Designing a minibinder for a RelE/ParE family toxin

The target is a type II toxin-antitoxin system RelE/ParE family toxin from Lactococcus hodotermopsidis.

Target sequence: MRMLVTDSFYEDYNGIIKFLIENNATQKYIAKVESEIKQALDSIEESPYGNPKIEDTPFRKKIRFKYITLYVIYDEFVRVARVFHEKEDWINELD

Starting binder sequence: ESAFQRLARRVLALARRIPGAEQALANFERSIELSAGDPKYFPFPLANMRLLLESMQRRIDGGAVDSAEVRAELADLQREHPADYEEWQRLQLQ

A model of the two together, with the target as the first chain:
Amino acid sequence: MRMLVTDSFYEDYNGIIKFLIENNATQKYIAKVESEIKQALDSIEESPYGNPKIEDTPFRKKIRFKYITLYVIYDEFVRVARVFHEKEDWINELD
Amino acid sequence: ESAFQRLARRVLALARRIPGAEQALANFERSIELSAGDPKYFPFPLANMRLLLESMQRRIDGGAVDSAEVRAELADLQREHPADYEEWQRLQLQ
Repeated sequence: MRMLVTDSFYEDYNGIIKFLIENNATQKYIAKVESEIKQALDSIEESPYGNPKIEDTPFRKKIRFKYITLYVIYDEFVRVARVFHEKEDWINELD
Repeated sequence: ESAFQRLARRVLALARRIPGAEQALANFERSIELSAGDPKYFPFPLANMRLLLESMQRRIDGGAVDSAEVRAELADLQREHPADYEEWQRLQLQ
């Protein structure tokens, strides 16, 4: 199934990396975070129906490491919408 | 060679000339390796390219390099870096 990654995901991802840099994370830790987020996308592409749907929304969530990736399944593709740190109030940003 | 590879090569070449951008440069190189040339993973290198361009701008504004040529090339690269990932993705699939 084809996977489309959105501008919103890109901006979320950029914010995650910027936050880590601003808080003096090591290069090794930043590389770990990036690898884990990529592996979440790989898992979504491989098994899009294998993750729980969020009640009363079209979103599904993939939790990996400390990050939650939100996506929606359409007929012929998967739309990757957002990525948040587990401690963010991401429920209030679902629109 | 893709449009992204050409842009990345120019960004890398400029970054090596700017003292103090070494960590952002390394992050960008690693993100290219992580994406492994697959366009659907281009958020990783595109985000890190944006952060590298920002780092270079801060270093130049702080006086790390006194060169009109470097300032002009950085300005060109910032204009050429896509703000819209979906448009960039479409261009890469041509």

All structures and binding outcomes here are computed predictions, and none has been tested by experiment.

Round 1. L51T replaces a leucine in the binder's third helix that rests against target I17 and K18. The predicted effect on binding is strongly detrimental, and the starting design remains the running best. The variant cannot be placed reliably on the target. Threonine is shorter and more polar than leucine, so the likely cost is hydrophobic contact that this particular design cannot spare.

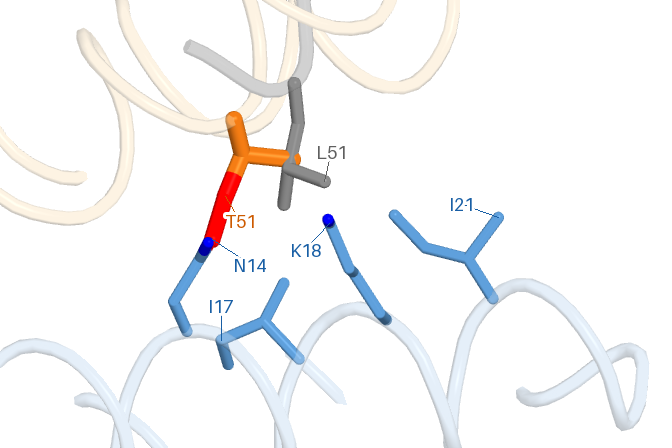
L51T beside target N14, I17, K18 and I21, with the old side chain in gray, the new one in orange and target residues in blue. Throughout, dashed lines are the polar contacts of just the one model drawn; the discussion ignores those that don't recur across predictions.

Round 2. Y41E+F44W+N48F alters one face of the third helix. Binder Y41 lies against target K38 and L41 and hydrogen-bonds to D42, binder F44 sits among target Y13, I37, K38 and L41, and binder N48 hydrogen-bonds to target E34. With these replacements, the target is expected to find the binder a much looser partner. No dependable pose emerges. A carboxylate near target D42, a bulkier ring and a lost polar partner for E34 could each contribute.

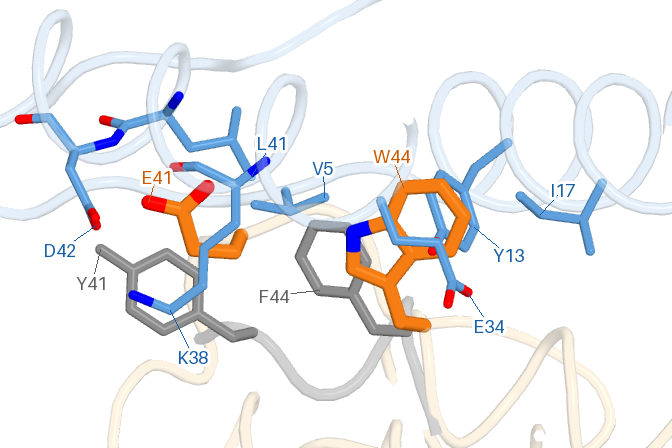
F44W and Y41E, laid onto the earlier pose, with target residues including Y13, K38, L41 and D42.

Round 3. Q23K+S31P+N48G again changes binder N48, along with two second-helix residues: Q23, which contacts target Q27, and S31, which grazes target E34. The binding outlook is likely very negative, and the running best stands. The model finds no convincing arrangement for the pair. Proline interrupts a helix's backbone hydrogen bonding and glycine loosens it, so the binder's own shape may suffer, though no single replacement can be blamed.

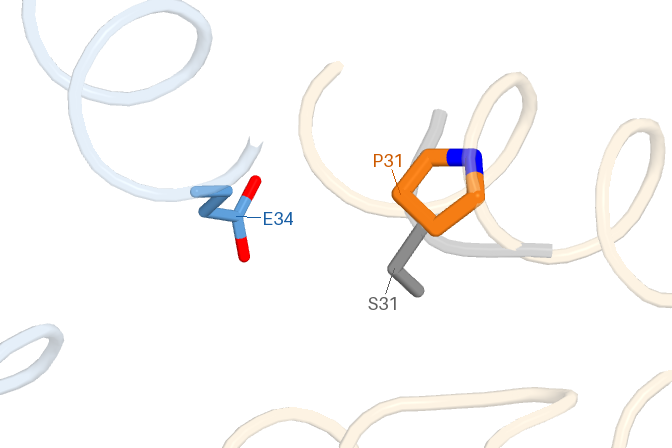
S31P, laid onto the earlier pose, near target E34.

Round 4. Y41V changes only the binder tyrosine that contacts target K38, L41 and D42. The computed effect on binding is strongly detrimental, and valine is not adopted. The binder's placement becomes uncertain. Valine has neither the ring's reach nor its hydroxyl, which suggests that this position needs a large side chain to cover target L41 and the hydrocarbon stem of K38.

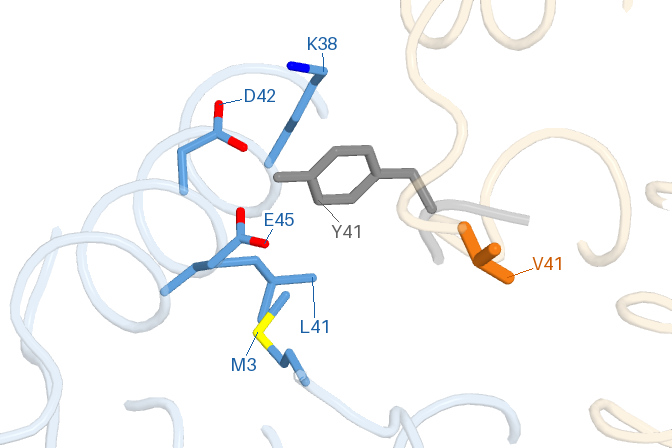
Y41V with target M3, K38, L41, D42 and E45.

Round 5. R30M+L51E+E86D touches three helices. Binder R30 leans on target A31, binder L51 on target I17 and K18, and binder E86 forms a backbone hydrogen bond with target D7, whose negative charge lies near its own. The target is predicted to find this variant a far looser partner, so it is set aside. No trustworthy complex is modelled. Putting a charge against target I17 is one plausible cost, but it cannot be separated from losing the arginine or shortening the acid.

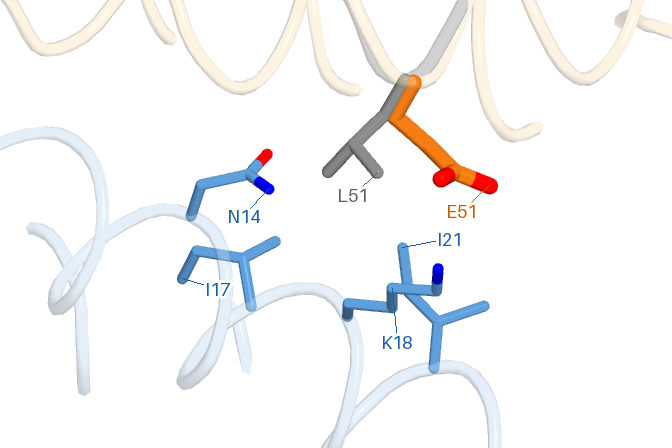
L51E, laid onto the earlier pose, with target N14, I17, K18 and I21.

Round 6. L46Q+A47L+E86R replaces binder L46, which contacts target Y10, binder A47, which nestles against target Y10, Y13 and N14, and the E86 beside target D7. The predicted outlook is strongly negative, leaving the starting design in place. The variant has no well-defined position on the target. Leucine may crowd the close approach that alanine allows, and any attraction between the new arginine and target D7 appears not to rescue the combination.

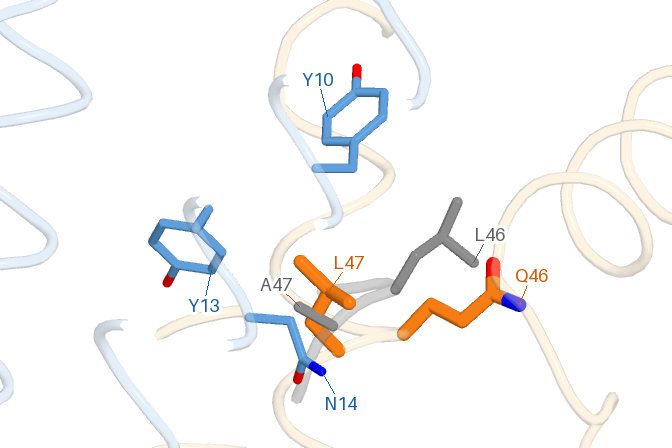
A47L and L46Q with target Y10, Y13 and N14.

Round 7. Y41W+A47I+Q89I changes the binder tyrosine near target K38, L41 and D42, the alanine near target Y10, Y13 and N14, and a fourth-helix glutamine that skims target V5. The modelled effect on binding is about neutral, and the running best is retained. The binder shifts its pose. Its W41 keeps target K38 and L41 and reaches F9, Y10 and Y13, but gives up the bond to D42. Binder I47 now meets target D7 and Y10, while I89 makes no lasting contact. The broad ring may compensate for what the shift loses, consistent with a preference for an aromatic at binder position 41.

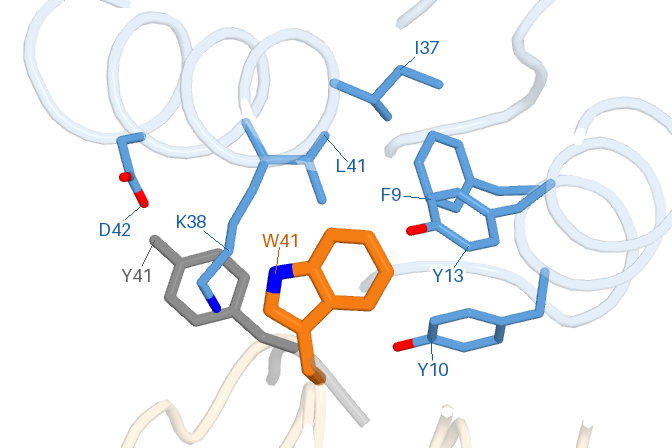
Y41W with target residues including F9, Y10, Y13, K38 and L41.

Round 8. P43V replaces a proline in the binder's third helix that sits against target V5 and F9. The target is predicted to find this binder a much tighter partner, and it becomes the running best. Valine keeps those contacts and adds target Y10. Elsewhere, binder N27 gains a hydrogen bond to target Q27, and binder A47 loses contact with target N14. The branched side chain probably fits the hydrophobic patch better, and restoring a backbone NH may also steady the helix.

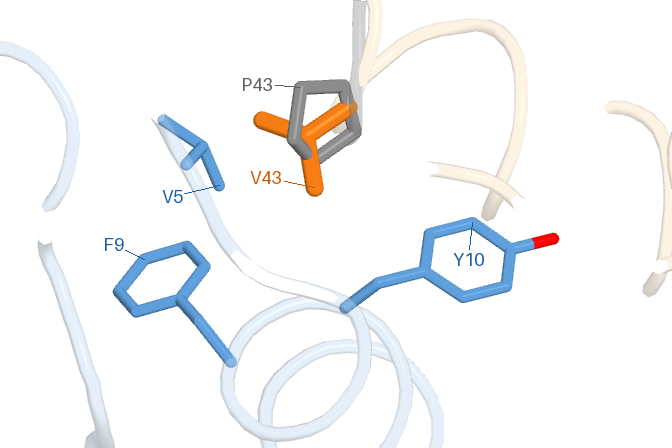
P43V with target V5, F9 and Y10.

Round 9. E86A removes a binder glutamate that, in the running best, touches target T6 and D7, hydrogen-bonds with D7 and forms a salt bridge with target R79. The binding outlook is likely negative, so glutamate stays. Alanine makes no persistent contact with the target. Although binder F44 and Y85 gain contact with target E34 and D7 respectively, the lost polar interactions seem to outweigh both these gains and the relief of repulsion from D7.

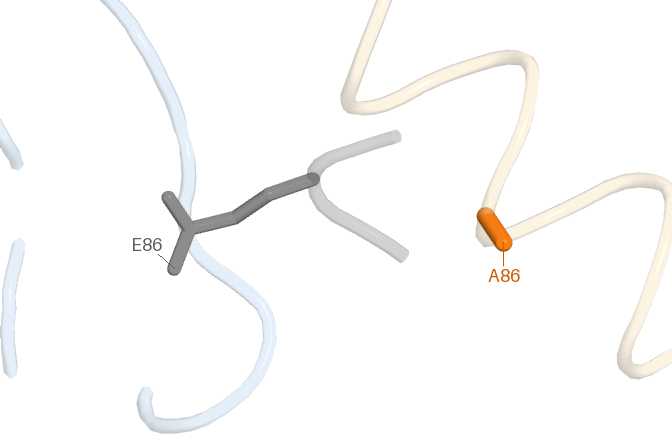
E86A, with the old binder laid onto the new pose and no target residue close enough to be drawn.

Round 10. N27A+V70A+D84L replaces binder N27, which hydrogen-bonds to target Q27, binder V70, which has no regular target contact, and binder D84, which lies near the like-charged target D7. The predicted effect on binding is favorable, and all three join P43V in the running best. A27 only brushes target E34, and neither A70 nor L84 engages the target. Binder Q23 moves from target Q27 to I21 and the backbone of A25, while binder A47 gains a backbone hydrogen bond to target N14. Reduced repulsion and alanine's preference for helices are both plausible reasons, but neither is tested alone.

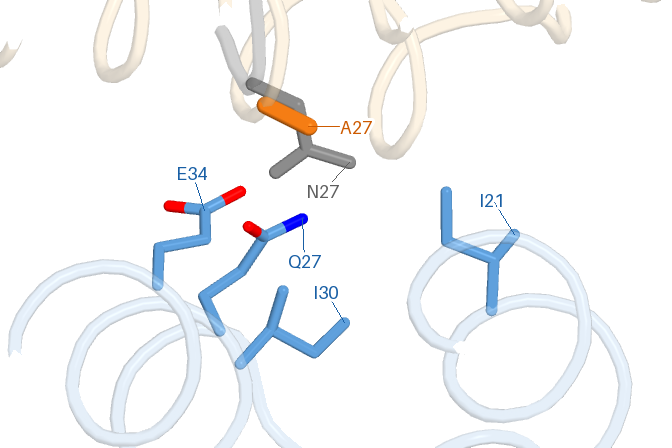
N27A with target I21, Q27, I30 and E34.

Round 11. L25R+F42Y+L46Y changes binder L25 and F42, which make no sustained target contact, and L46, which now only grazes target Y10. The target is expected to find this an essentially unchanged partner, and the replacements are not kept. R25 and Y42 stay out of the interface, and Y46 remains at its edge. Binder K40 gains contact with target M3, while binder W88 and Q92 lose contact with target V5. These peripheral positions seem to offer the new side chains little to grip.

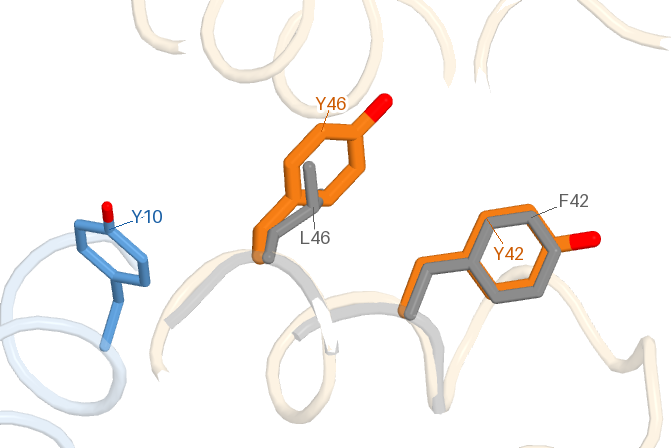
L46Y and F42Y with target Y10.

Round 12. Q5E+L25R+L46Y pairs the same replacements at binder L25, outside the interface, and L46, on its rim by target Y10, with one at binder Q5, a noncontacting residue in the first helix. The binding outlook is likely neutral, and the running best holds. Neither new charge finds a target partner, and Y46 still meets Y10 only glancingly, which probably explains the lack of gain. Binder W88 and Q92 again slip from target V5.

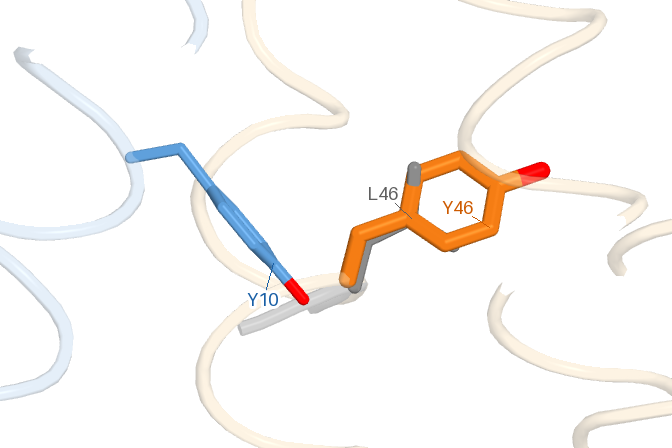
L46Y beside target Y10.

Round 13. Q5E alone tests the binder glutamine that lies outside the interface. Its computed effect on binding is neutral, and it is not carried forward. The glutamate likewise makes no steady contact. The contacts with target V5 survive, suggesting that their loss in the previous two rounds relates to the shared L25R+L46Y.

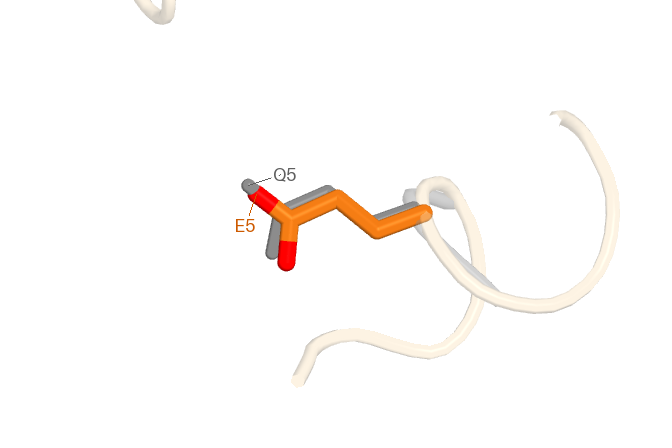
Q5E, with no target residue close enough to be drawn.

Round 14. L51T is tried again, now in the running best, where binder L51 contacts target N14, I17 and K18. The target is predicted to find this partner about as tight as before, and leucine is retained. Threonine gives up I17 but keeps K18 and hydrogen-bonds to N14. Binder E54 gains a salt bridge with target K18, while hydrogen bonds from binder N48 to target E34 and from binder Q92 to target R2 disappear. The contrast with round 1 suggests that an interface better anchored elsewhere can trade hydrophobic contact for polar contact here.

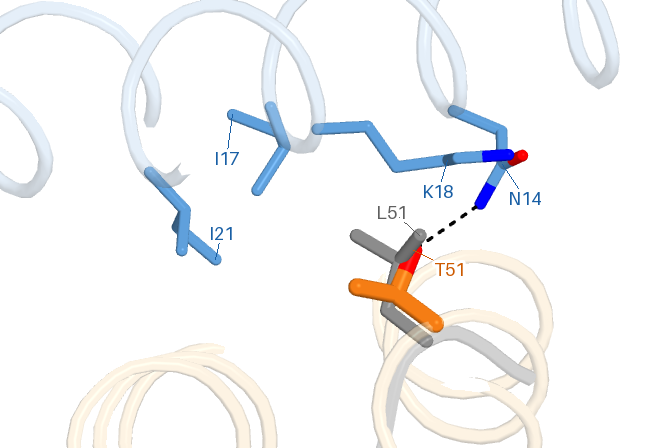
L51T with target N14, I17, K18 and I21.

Round 15. Y85E replaces a tyrosine in the binder's fourth helix that hydrogen-bonds to target D7 and lies against target Y10. The predicted outlook is negative, and the tyrosine stays. Glutamate still touches Y10 and hydrogen-bonds to it, but loses D7 and comes near the like-charged target E11. Binder A47 and L51 also lose interactions with target N14. A neutral aromatic probably suits this acidic stretch better than a carboxylate does.

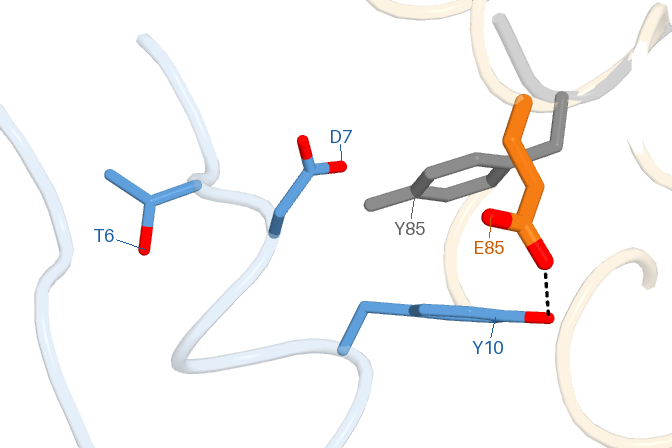
Y85E with target T6, D7 and Y10.

Round 16. A26R+F44W+Y85E combines the replacement of that tyrosine with changes to binder A26, which skims target Q27, and binder F44, which is surrounded by target F9, Y13, I37, K38 and L41. The modelled effect on binding is strongly detrimental, and the variant is dropped. R26 settles against target Q27, W44 keeps the phenylalanine's neighbors, and E85 again bonds to target Y10. Binder A47 and Q89 lose hydrogen bonds to target N14 and V5. The predicted loss exceeds that of Y85E alone, and the contacts do not clearly explain why. Tryptophan may strain the pocket, but A26R could also contribute.

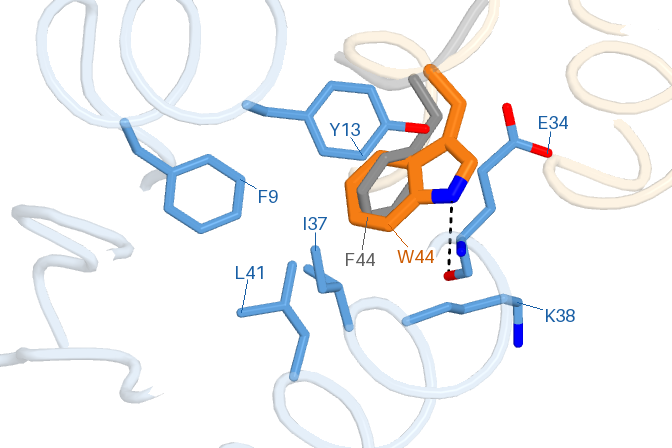
F44W among target F9, Y13, E34, I37, K38 and L41.

Round 17. D76E lengthens an acidic residue in the binder's fourth helix that has no regular target contact. The target is expected to find this an unchanged partner, and the running best stands. Glutamate also stays clear of the target, so a change that preserves the charge presumably has little to act on.

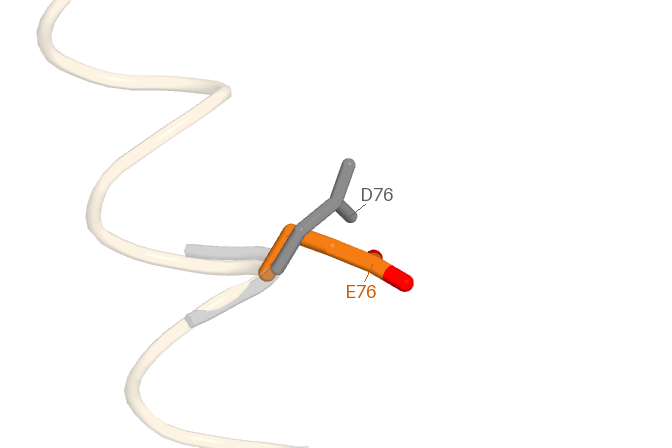
D76E, with no target residue close enough to be drawn.

The overall best is the round 10 design, carrying P43V+N27A+V70A+D84L. It is predicted to bind far better than the starting design, and its interface is modelled with confidence.

Final binder sequence: ESAFQRLARRVLALARRIPGAEQALAAFERSIELSAGDPKYFVFPLANMRLLLESMQRRIDGGAVDSAEARAELADLQREHPALYEEWQRLQLQ

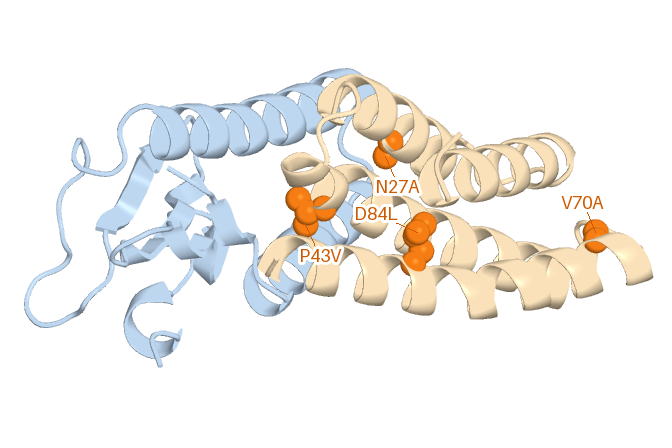
The final complex, with the target in pale blue, the binder in pale orange and side chains that differ from the start as orange spheres.

The predictions favor a binder whose third helix lays hydrophobic side chains across the target. Position 41 favors a large aromatic against target K38 and L41, position 43 a valine against V5, F9 and Y10, and position 44 a phenylalanine among F9, Y13, I37, K38 and L41. Alanine at binder position 47 allows a close approach to target Y10, Y13 and N14. Leucine at 51 covers target I17 and K18, with threonine tolerated only in the improved design.

Around this core, the modelled binder meets the target's acids with complementary groups: R30 and N48 at target E34, K40 at E45, R50 at E11 and Y85 at D7. Binder positions 88, 89 and 92 to 94 extend the contact along the target's N-terminal segment. Glutamate is favored over alanine at binder position 86, so a nearby like charge is not reason enough to remove an acid that has partners of its own.

The predictions argue against valine at binder position 41, proline at 43 and glutamate at 85. Tryptophan at 44 and proline or glycine at helical positions 31 and 48 are also suspect, though they are tested only in combinations. The replacements tried at peripheral positions 5, 25, 42 and 76 bring no predicted gain.